# Reshaping a minibinder for an ArsR-type protein

The starting design is a 90-residue, three-helix minibinder against an HTH ArsR-type domain-containing protein.

Target: MMQDASPMVLAANAQKASRLLKLMASEQRLMILCKLSGGEQSAGELTELVGLSQGAASQHLQKMKAEGLVDTRRDAQTIYYRLADDAARQVIDLLCNIYGK

Starting design: SDEEERGRLILELAVLFVVMKLTIREMLAQIEEGEDTEENRRIRRILRRFRRELQRLKNEFKDNADDREELRRIRRKLRRFIRRFFREFN

In silico complex, binder last:
């Protein structure tokens, strides 16, 4: 029983590694994820952070939301983004530890 | 450039360390849900050994992240670790 479940766990996590590498290999998405590691941010704040047009920043945010890396909440007219993926959070934390100071 | 390569190595290693940590954690959780058999106790001991080895290698990574050649060496060690892990459980 335990032996039969192990290949499924390995396969799922190998797919997660490939997906995370592809998504996080964008400078803009990595900047967004790093900012979100410190707490949720509004869509406007993230747009200013990456220095892109609102449309281009929205494409990055929507891609990460579709992939489950971030999710949203609404407070009145403002949309806030937050980290939603435990693996992504741990990668960002490790990167911050390495690049910190 | 050298700085770009170092950045790519750091990201690759960080992702692989996290994924391997989660893999071992999930497999240990599955063992804890199962019966307390001798085979399951053996598997748990093996997984704990891999977890310790992974943590030691992760510490090397964090301590040597400024050195591109050390990062390449650590990547080779991690790839070997992953191959041994898959051979053990496949």
């Amino acid at each position: 029983m335990m032996q039969d479940a192990s290949p499924m766990v390995l396969a799922a996590n190998a797919q997660k590694a490939s997906r995370l590498l592809k998504l996080m290999a964008s400078e803009q998405r990595l900047m967004i994820l790093c900012k979100l590691s410190g707490g949720e941010q509004s869509a406007g704040e993230l747009t200013e952070l990456v220095g892109l047009s609102q449309g281009a920043a929205s494409q990055h945010l929507q891609k990460m939301k579709a992939e489950g890396l971030v999710d949203t909440r609404r407070d009145a007219q403002t949309i806030y983004y937050r980290l939603a993926d435990d693996a992504a959070r741990q990668v960002i934390d490790l990167l911050c530890n390495i690049y910190g100071k | 450039s050298d700085e770009e390569e170092r950045g790519r190595l750091i990201l690759e290693l960080a992702v692989l360390f996290v994924v391997m940590k989660l893999t071992i954690r999930e497999m240990l959780a599955q063992i804890e849900e199962g019966e307390d058999t001798e085979e399951n106790r053996r598997i748990r001991r093996i997984l704990r050994r891999f977890r310790r080895e992974l943590q030691r290698l992760k510490n090397e990574f964090k301590d040597n992240a400024d050195d591109r050649e050390e990062l390449r060496r650590i990547r080779r060690k991690l790839r070997r670790f992953i191959r041994r892990f898959f051979r053990e459980f496949n």

Helix 1 supplies most of the interface. Its I10, L11, A14, V15 and V18 lie on a largely hydrophobic surface that includes target L20, M24, V91, L94 and I98. Farther along, T23 and E26 hydrogen-bond to target N13, and R25 forms a salt bridge with target D86. Helix 2 meets target L94 and I98, while helix 3 covers target L10.

All structures and binding effects here are computed rather than measured, so they may be mistaken. Each trial is compared with the reference, the best design so far. Residues belong to the binder unless marked as the target's.

## Trial 1: L22F, Q30M, F89R

Q: L22 rests on target A87, Q30 grazes the target's first helix, and F89 brushes target S6. What verdict would you give L22F, Q30M and F89R?

A: Strongly unfavourable; predicted binding drops sharply. No reliable bound arrangement emerges, so there are no contacts to read. Phenylalanine may be too bulky at 22, but that swap isn't isolated.

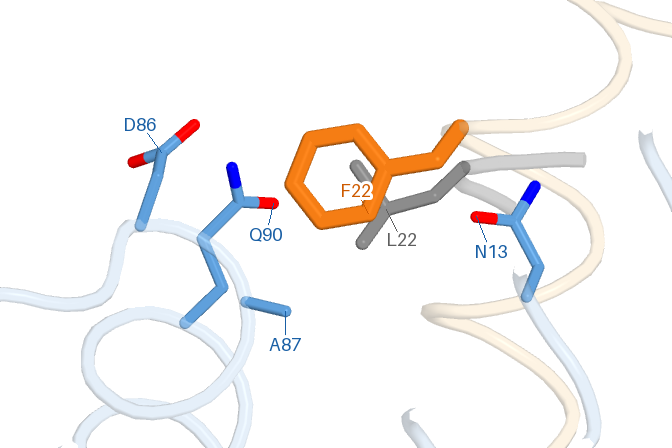
L22F beside target N13, D86, A87 and Q90, with the old side chain gray, the new one orange and target residues blue. Dashes in these pictures mark polar contacts in a single prediction; a bond that most other predictions lack is treated as absent in the text.

## Trial 2: F61L, K62I

Q: On helix 2, F61 touches target L94 and I98, and K62 leans on target L94. Is F61L with K62I a neutral change for binding?

A: No, it's predicted to be beneficial, and both swaps enter the reference. L61 keeps target I98, while I62 meets target L94 and makes a backbone hydrogen bond to target K101. Isoleucine plausibly suits this greasy patch better than charged lysine, though either swap could be responsible.

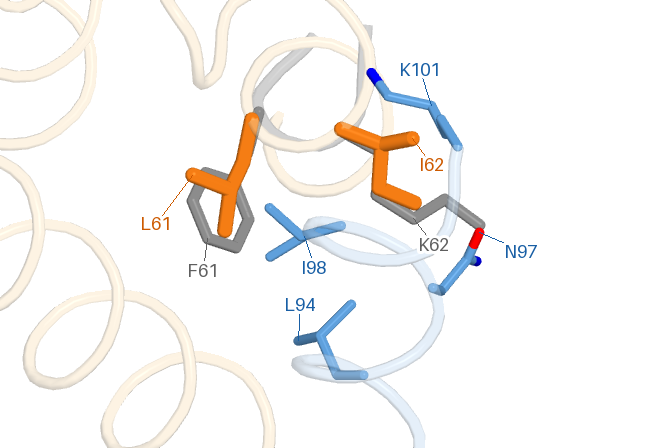
K62I and F61L with target L94, N97, I98 and K101.

## Trial 3: T23S, G34E

Q: T23 hydrogen-bonds to target N13, and loop residue G34 has no lasting contact. Would you say T23S with G34E raises binding?

A: It doesn't; predicted binding is flat, and the reference stands. S23 keeps the bond to target N13, E26 loses its own, and E34 only skims target M1 and M2. Threonine's methyl group appears dispensable.

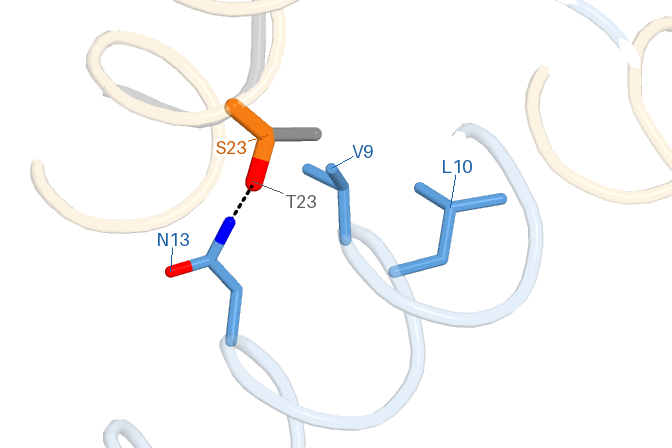
T23S with target V9, L10 and N13.

## Trial 4: L22I, Q30M, N90S

Q: L22 sits on target A87, Q30 grazes target M2, A5 and V9, and the terminal N90 brushes target P7. How would you judge L22I, Q30M and N90S?

A: Favourable; predicted binding goes up, and all three carry forward. I22 keeps target A87, M30 settles against target M2 and A5, and S90 skims target L10. Methionine's added hydrophobic packing is a plausible contributor. Since trial 1 also contains Q30M, that loss probably involves L22F or F89R.

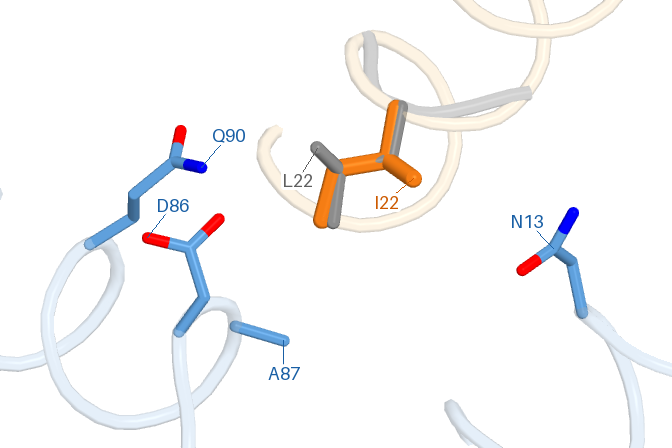
L22I with target N13, D86, A87 and Q90.

## Trial 5: V19S, R25E, M27L

Q: Along helix 1, V19 touches target N13 and A17, R25 pairs with target D86, and M27 meets target M2. Are V19S, R25E and M27L neutral together?

A: No, they're predicted to be highly detrimental. S19 bonds to the backbone of target N13 and L27 keeps target M2, but the salt bridge disappears. V18 also loses target A87, and F85 loses target L10. The likeliest cause is E25, which puts a negative charge near the target's aspartate.

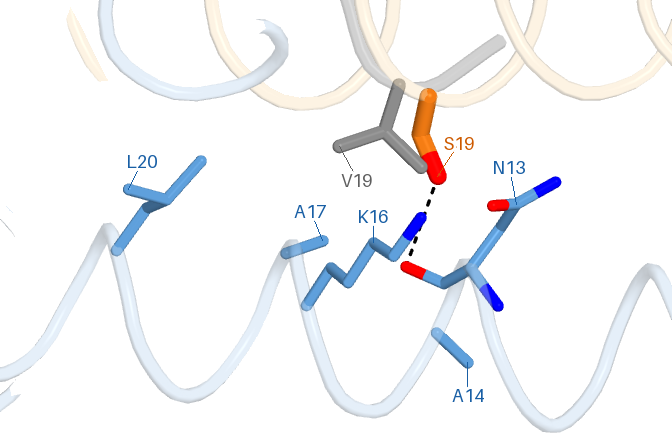
V19S with target N13, A14, K16, A17 and L20.

## Trial 6: V19H, S90L

Q: V19 lies against target N13 and A17, while S90 just reaches target L10. Does V19H with S90L raise binding?

A: It doesn't; it lowers predicted binding. H19 now meets target K16, A17 and L20, and L90 covers target P7 and L10. The added contacts don't explain the loss, though a larger, polar ring may fit poorly in valine's place.

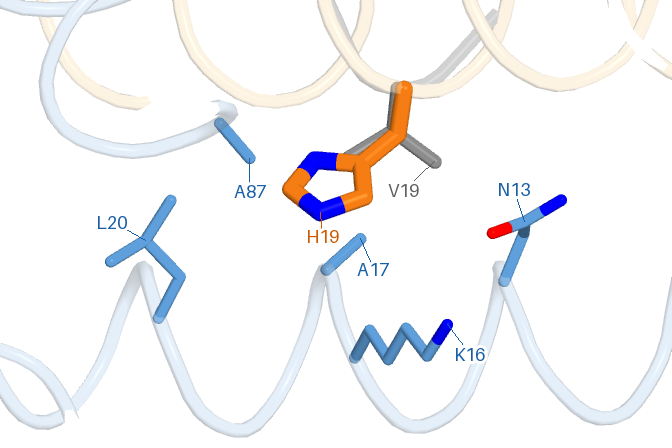
V19H with target N13, K16, A17, L20 and A87.

## Trial 7: E26Q, F86E

Q: E26 hydrogen-bonds to target N13, and F86 on helix 3 covers target L10. What is your verdict on E26Q with F86E?

A: Neutral; modelled binding is flat, and neither is kept. Q26 preserves the hydrogen bond, while E86 lets go of the target. Either the ring at 86 matters little or the two swaps offset each other.

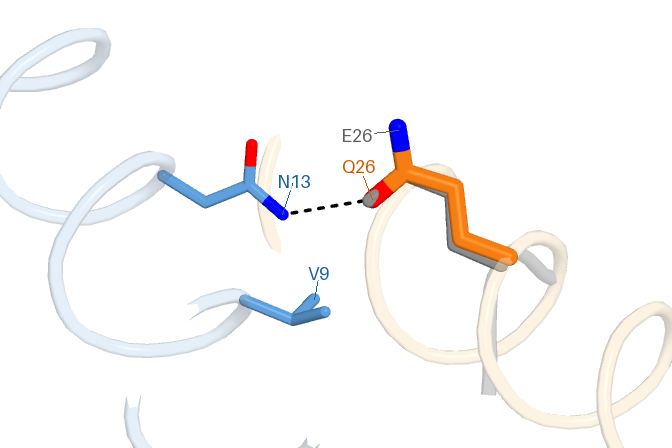
E26Q with target V9 and N13.

## Trial 8: M20N, G34E, F86V

Q: M20 on helix 1 and G34 in the loop make no stable contact, whereas F86 touches target L10. Do M20N, G34E and F86V amount to a neutral change?

A: Yes, neutral by prediction, so the reference stays. N20 gains a hydrogen bond to target N13 as E26 loses one, perhaps an even trade. V86 only grazes target L10, and L11 gains target L21 while binder A14 loses target L95.

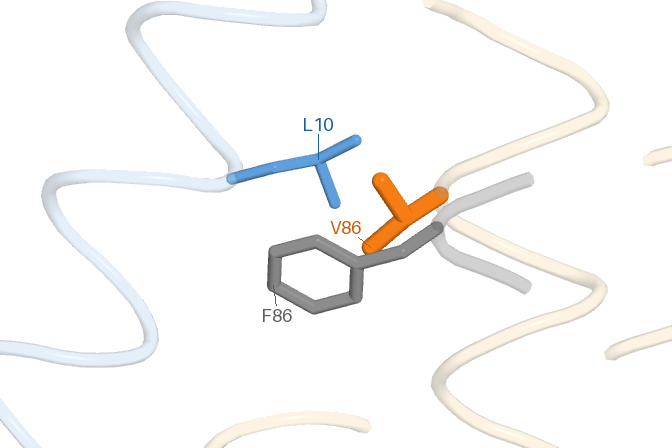
F86V with target L10.

## Trial 9: M27V, F89L

Q: M27 rests on target M2, and F89 lightly touches target S6, P7 and L10. Can you say whether M27V with F89L raises binding?

A: It doesn't; computed binding falls. Neither new residue holds a contact, and I43 on helix 2 loses target M2. Both replacements may be too small to reach this end of the target.

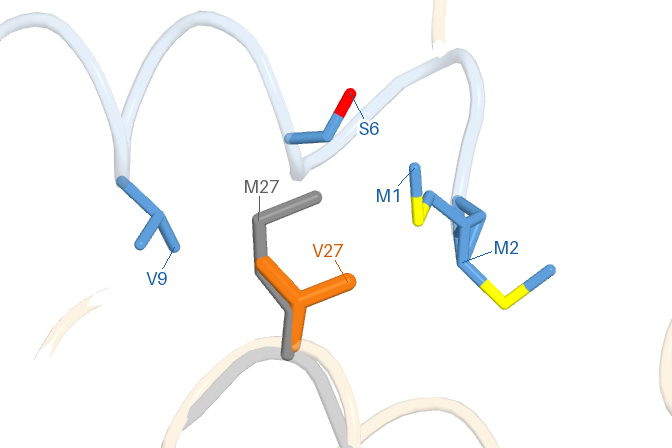
M27V with target M1, M2, S6 and V9.

## Trial 10: M27W, I43M

Q: M27 and I43 both press on target M2. What verdict would you give M27W with I43M?

A: Unfavourable; predicted binding goes down. Both keep target M2, and W27 adds target V9. However, M30 loses target M2 and E26 loses its bond to target N13, suggesting that the large indole displaces useful neighbours.

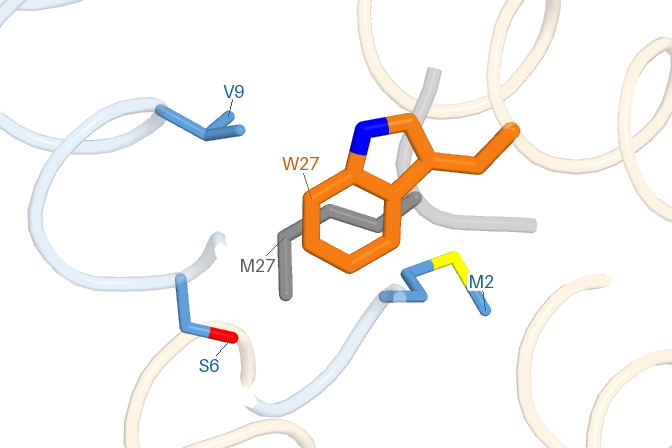
M27W with target M2, S6 and V9.

## Trial 11: E12L, V19W, T23H

Q: On helix 1, E12 grazes target L21, V19 touches target N13 and A17, and T23 bonds to that same asparagine. Is combining E12L, V19W and T23H neutral?

A: No, it's predicted to be very detrimental. L12 gains packing against target L21, and W19 bonds to target N13 and leans on target K16. Yet H23 disengages, E26 loses its hydrogen bond, and M27 and M30 leave target M2. Two rings probably crowd a closely fitting stretch of helix.

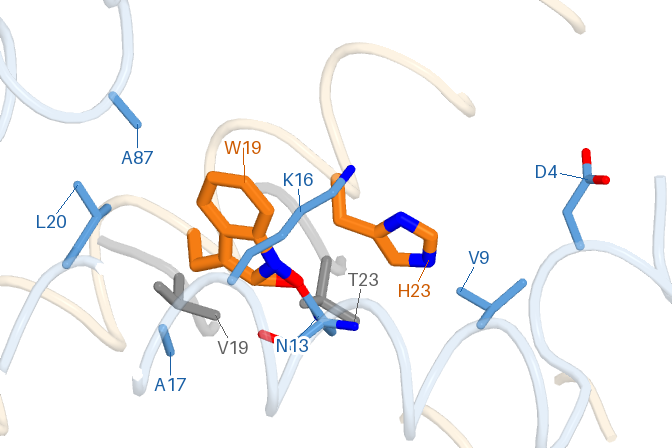
V19W and T23H with target V9, N13, K16, A17 and L20.

## Trial 12: E26Q, M27L

Q: E26 bonds to target N13, and M27 touches target M2. Would you say E26Q with M27L raises binding?

A: It does, by prediction, and both join the reference. Q26 keeps the bond and adds target V9, while L27 spans target M2, S6 and V9. Backbone hydrogen bonds also link I62 to target K101 and F89 to target S6. The pair seems to fit the target's first helix more snugly. Both swaps appear in earlier trials, where their companions may mask a benefit.

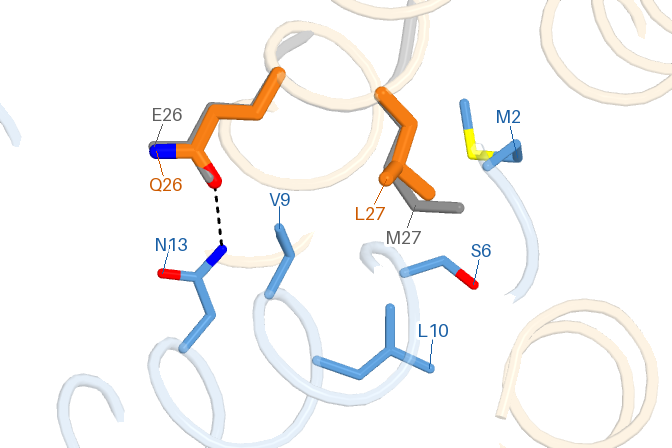
M27L and E26Q with target M2, S6, V9, L10 and N13.

## Trial 13: V19S, T23S

Q: V19 contacts target N13 and A17, and T23 hydrogen-bonds to target N13. How would you judge V19S with T23S?

A: Neutral; predicted binding is flat, and the reference is unchanged. Both serines bond to target N13, S19 to its backbone, while I62's hydrogen bond and D63's salt bridge to target K101 are lost. Small residues seem tolerated here, which strengthens the case against R25E in trial 5.

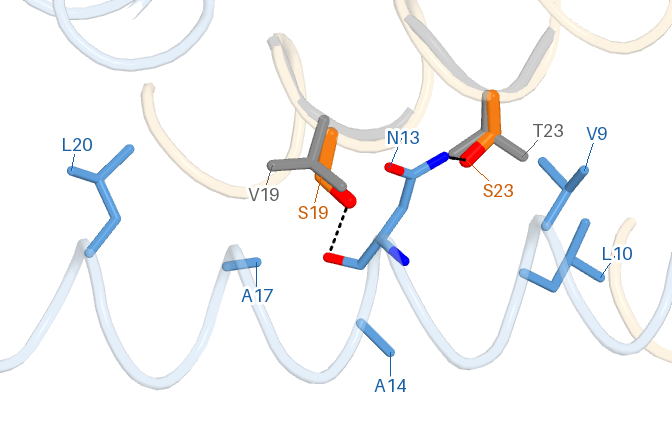
V19S and T23S with target V9, L10, N13, A14, A17 and L20.

## Trial 14: T23K, M30W

Q: T23 bonds to target N13, and M30 lies on target M2 and A5. Is T23K with M30W a neutral change?

A: No, predicted binding falls steeply. K23 touches target N13 without the hydrogen bond, and W30 finds no lasting contact. Q26 loses target V9 and N13, and L27 loses target S6. Extra bulk at either position could be prying this end of helix 1 away.

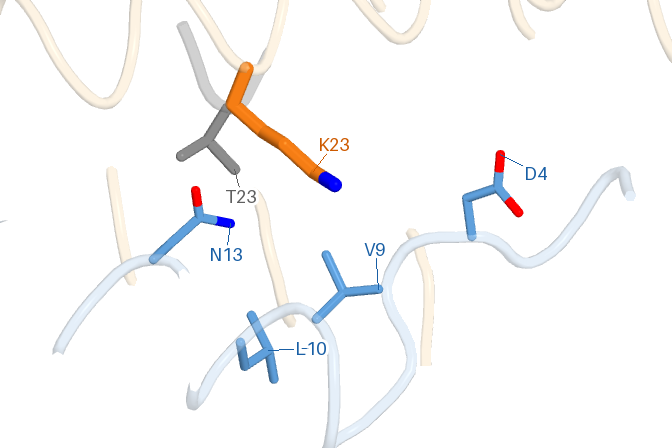
T23K with target D4, V9, L10 and N13.

## Trial 15: L16M, A65M, F86I

Q: L16 on helix 1 brushes target A17, loop residue A65 grazes target I98, and F86 covers target L10. Do L16M, A65M and F86I raise binding?

A: They don't; they greatly lower predicted binding. M16 loses touch, M65 meets target I98 and Y99, and I86 keeps target L10. Meanwhile I62 loses target L94, and F89 its bond to target S6. M65 might shift helix 2, but the contacts don't readily explain so large a drop.

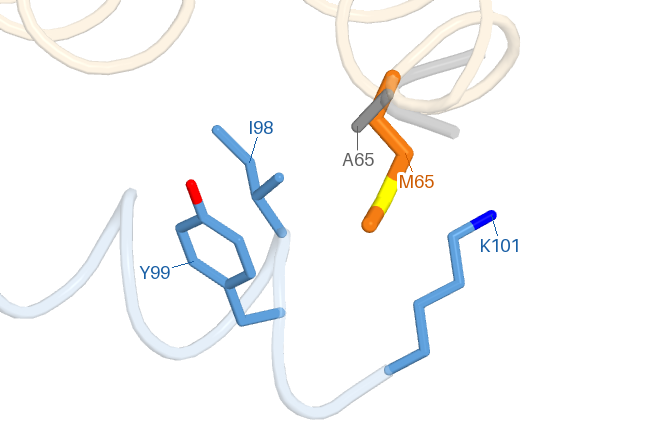
A65M with target I98, Y99 and K101.

## Trial 16: L16F, I31S, I62P

Q: L16 skims target A17, I31 touches target M2, and I62 engages target L94 and K101. What is your verdict on L16F, I31S and I62P?

A: Very unfavourable; modelled binding goes far down. F16 lies against target A17 and L21, but S31 scarcely reaches target M2 and P62 disengages. K58 also loses target L94, and D63 its salt bridge. Proline lacks a backbone NH and may distort the end of helix 2, though the other swaps could contribute.

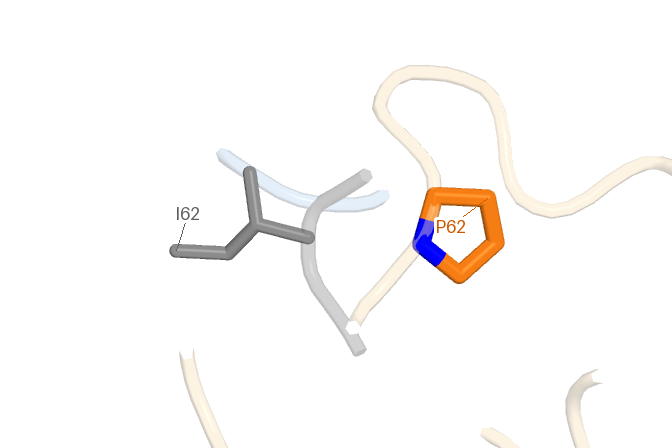
I62P, with the old binder laid onto the new pose and no target residues drawn.

## Trial 17: E12D, I22W, Q26N

Q: E12 grazes target L21, I22 rests on target A87, and Q26 engages target V9 and N13. Are E12D, I22W and Q26N neutral for binding?

A: No, they're predicted to be severely detrimental. The binder can't be placed reliably, so contacts offer no explanation. As in trial 1, an aromatic ring at 22 is a suspect, although shortening residues 12 and 26 may matter too.

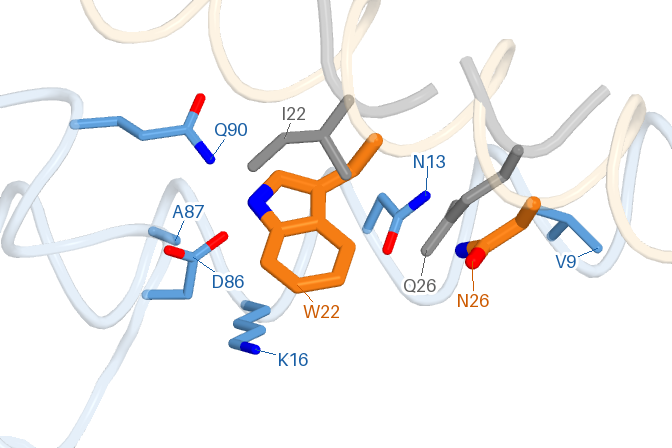
I22W and Q26N with target V9, N13, K16, D86, A87 and Q90.

## The final design and what the target wants

The best design comes from trial 12 and carries L22I, E26Q, M27L, Q30M, F61L, K62I and N90S. It is predicted to bind far better than the start, with a confidently modelled interface.

Final design: SDEEERGRLILELAVLFVVMKITIRQLLAMIEEGEDTEENRRIRRILRRFRRELQRLKNELIDNADDREELRRIRRKLRRFIRRFFREFS

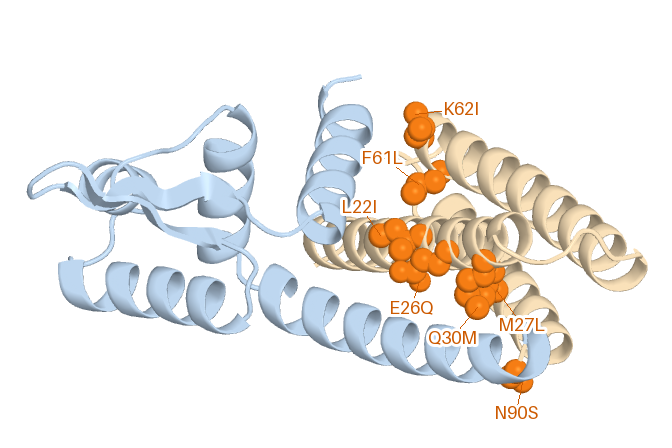
The final complex, with the target pale blue, the binder pale orange and side chains that differ from the start as orange spheres.

The predictions favour a long helix with a hydrophobic face at positions 10, 11, 14, 15 and 18, although no trial varies these. Beside that face, K21 hydrogen-bonds to target Q90, and a positive charge at 25 appears worth keeping for target D86.

Near target N13 and A87, they favour compact side chains: valine or serine at 19, isoleucine or leucine at 22, and threonine or serine at 23. Glutamine at 26 offers both a hydrogen bond and packing. Medium-sized hydrophobic residues suit the two ends of the site, with L27, M30 and I31 around target M2, and L61 and I62 against target I98 and L94. Helix 3 covers target L10 with phenylalanines, of which F86 seems replaceable.

Designs are predicted to fare worse with bulky replacements at 19, 22, 23, 27 or 30, a negative charge at 25, valine at 27, proline at 62, or loss of the ring at 89. Each warning comes from combined swaps, so it marks a likely risk without proving a cause.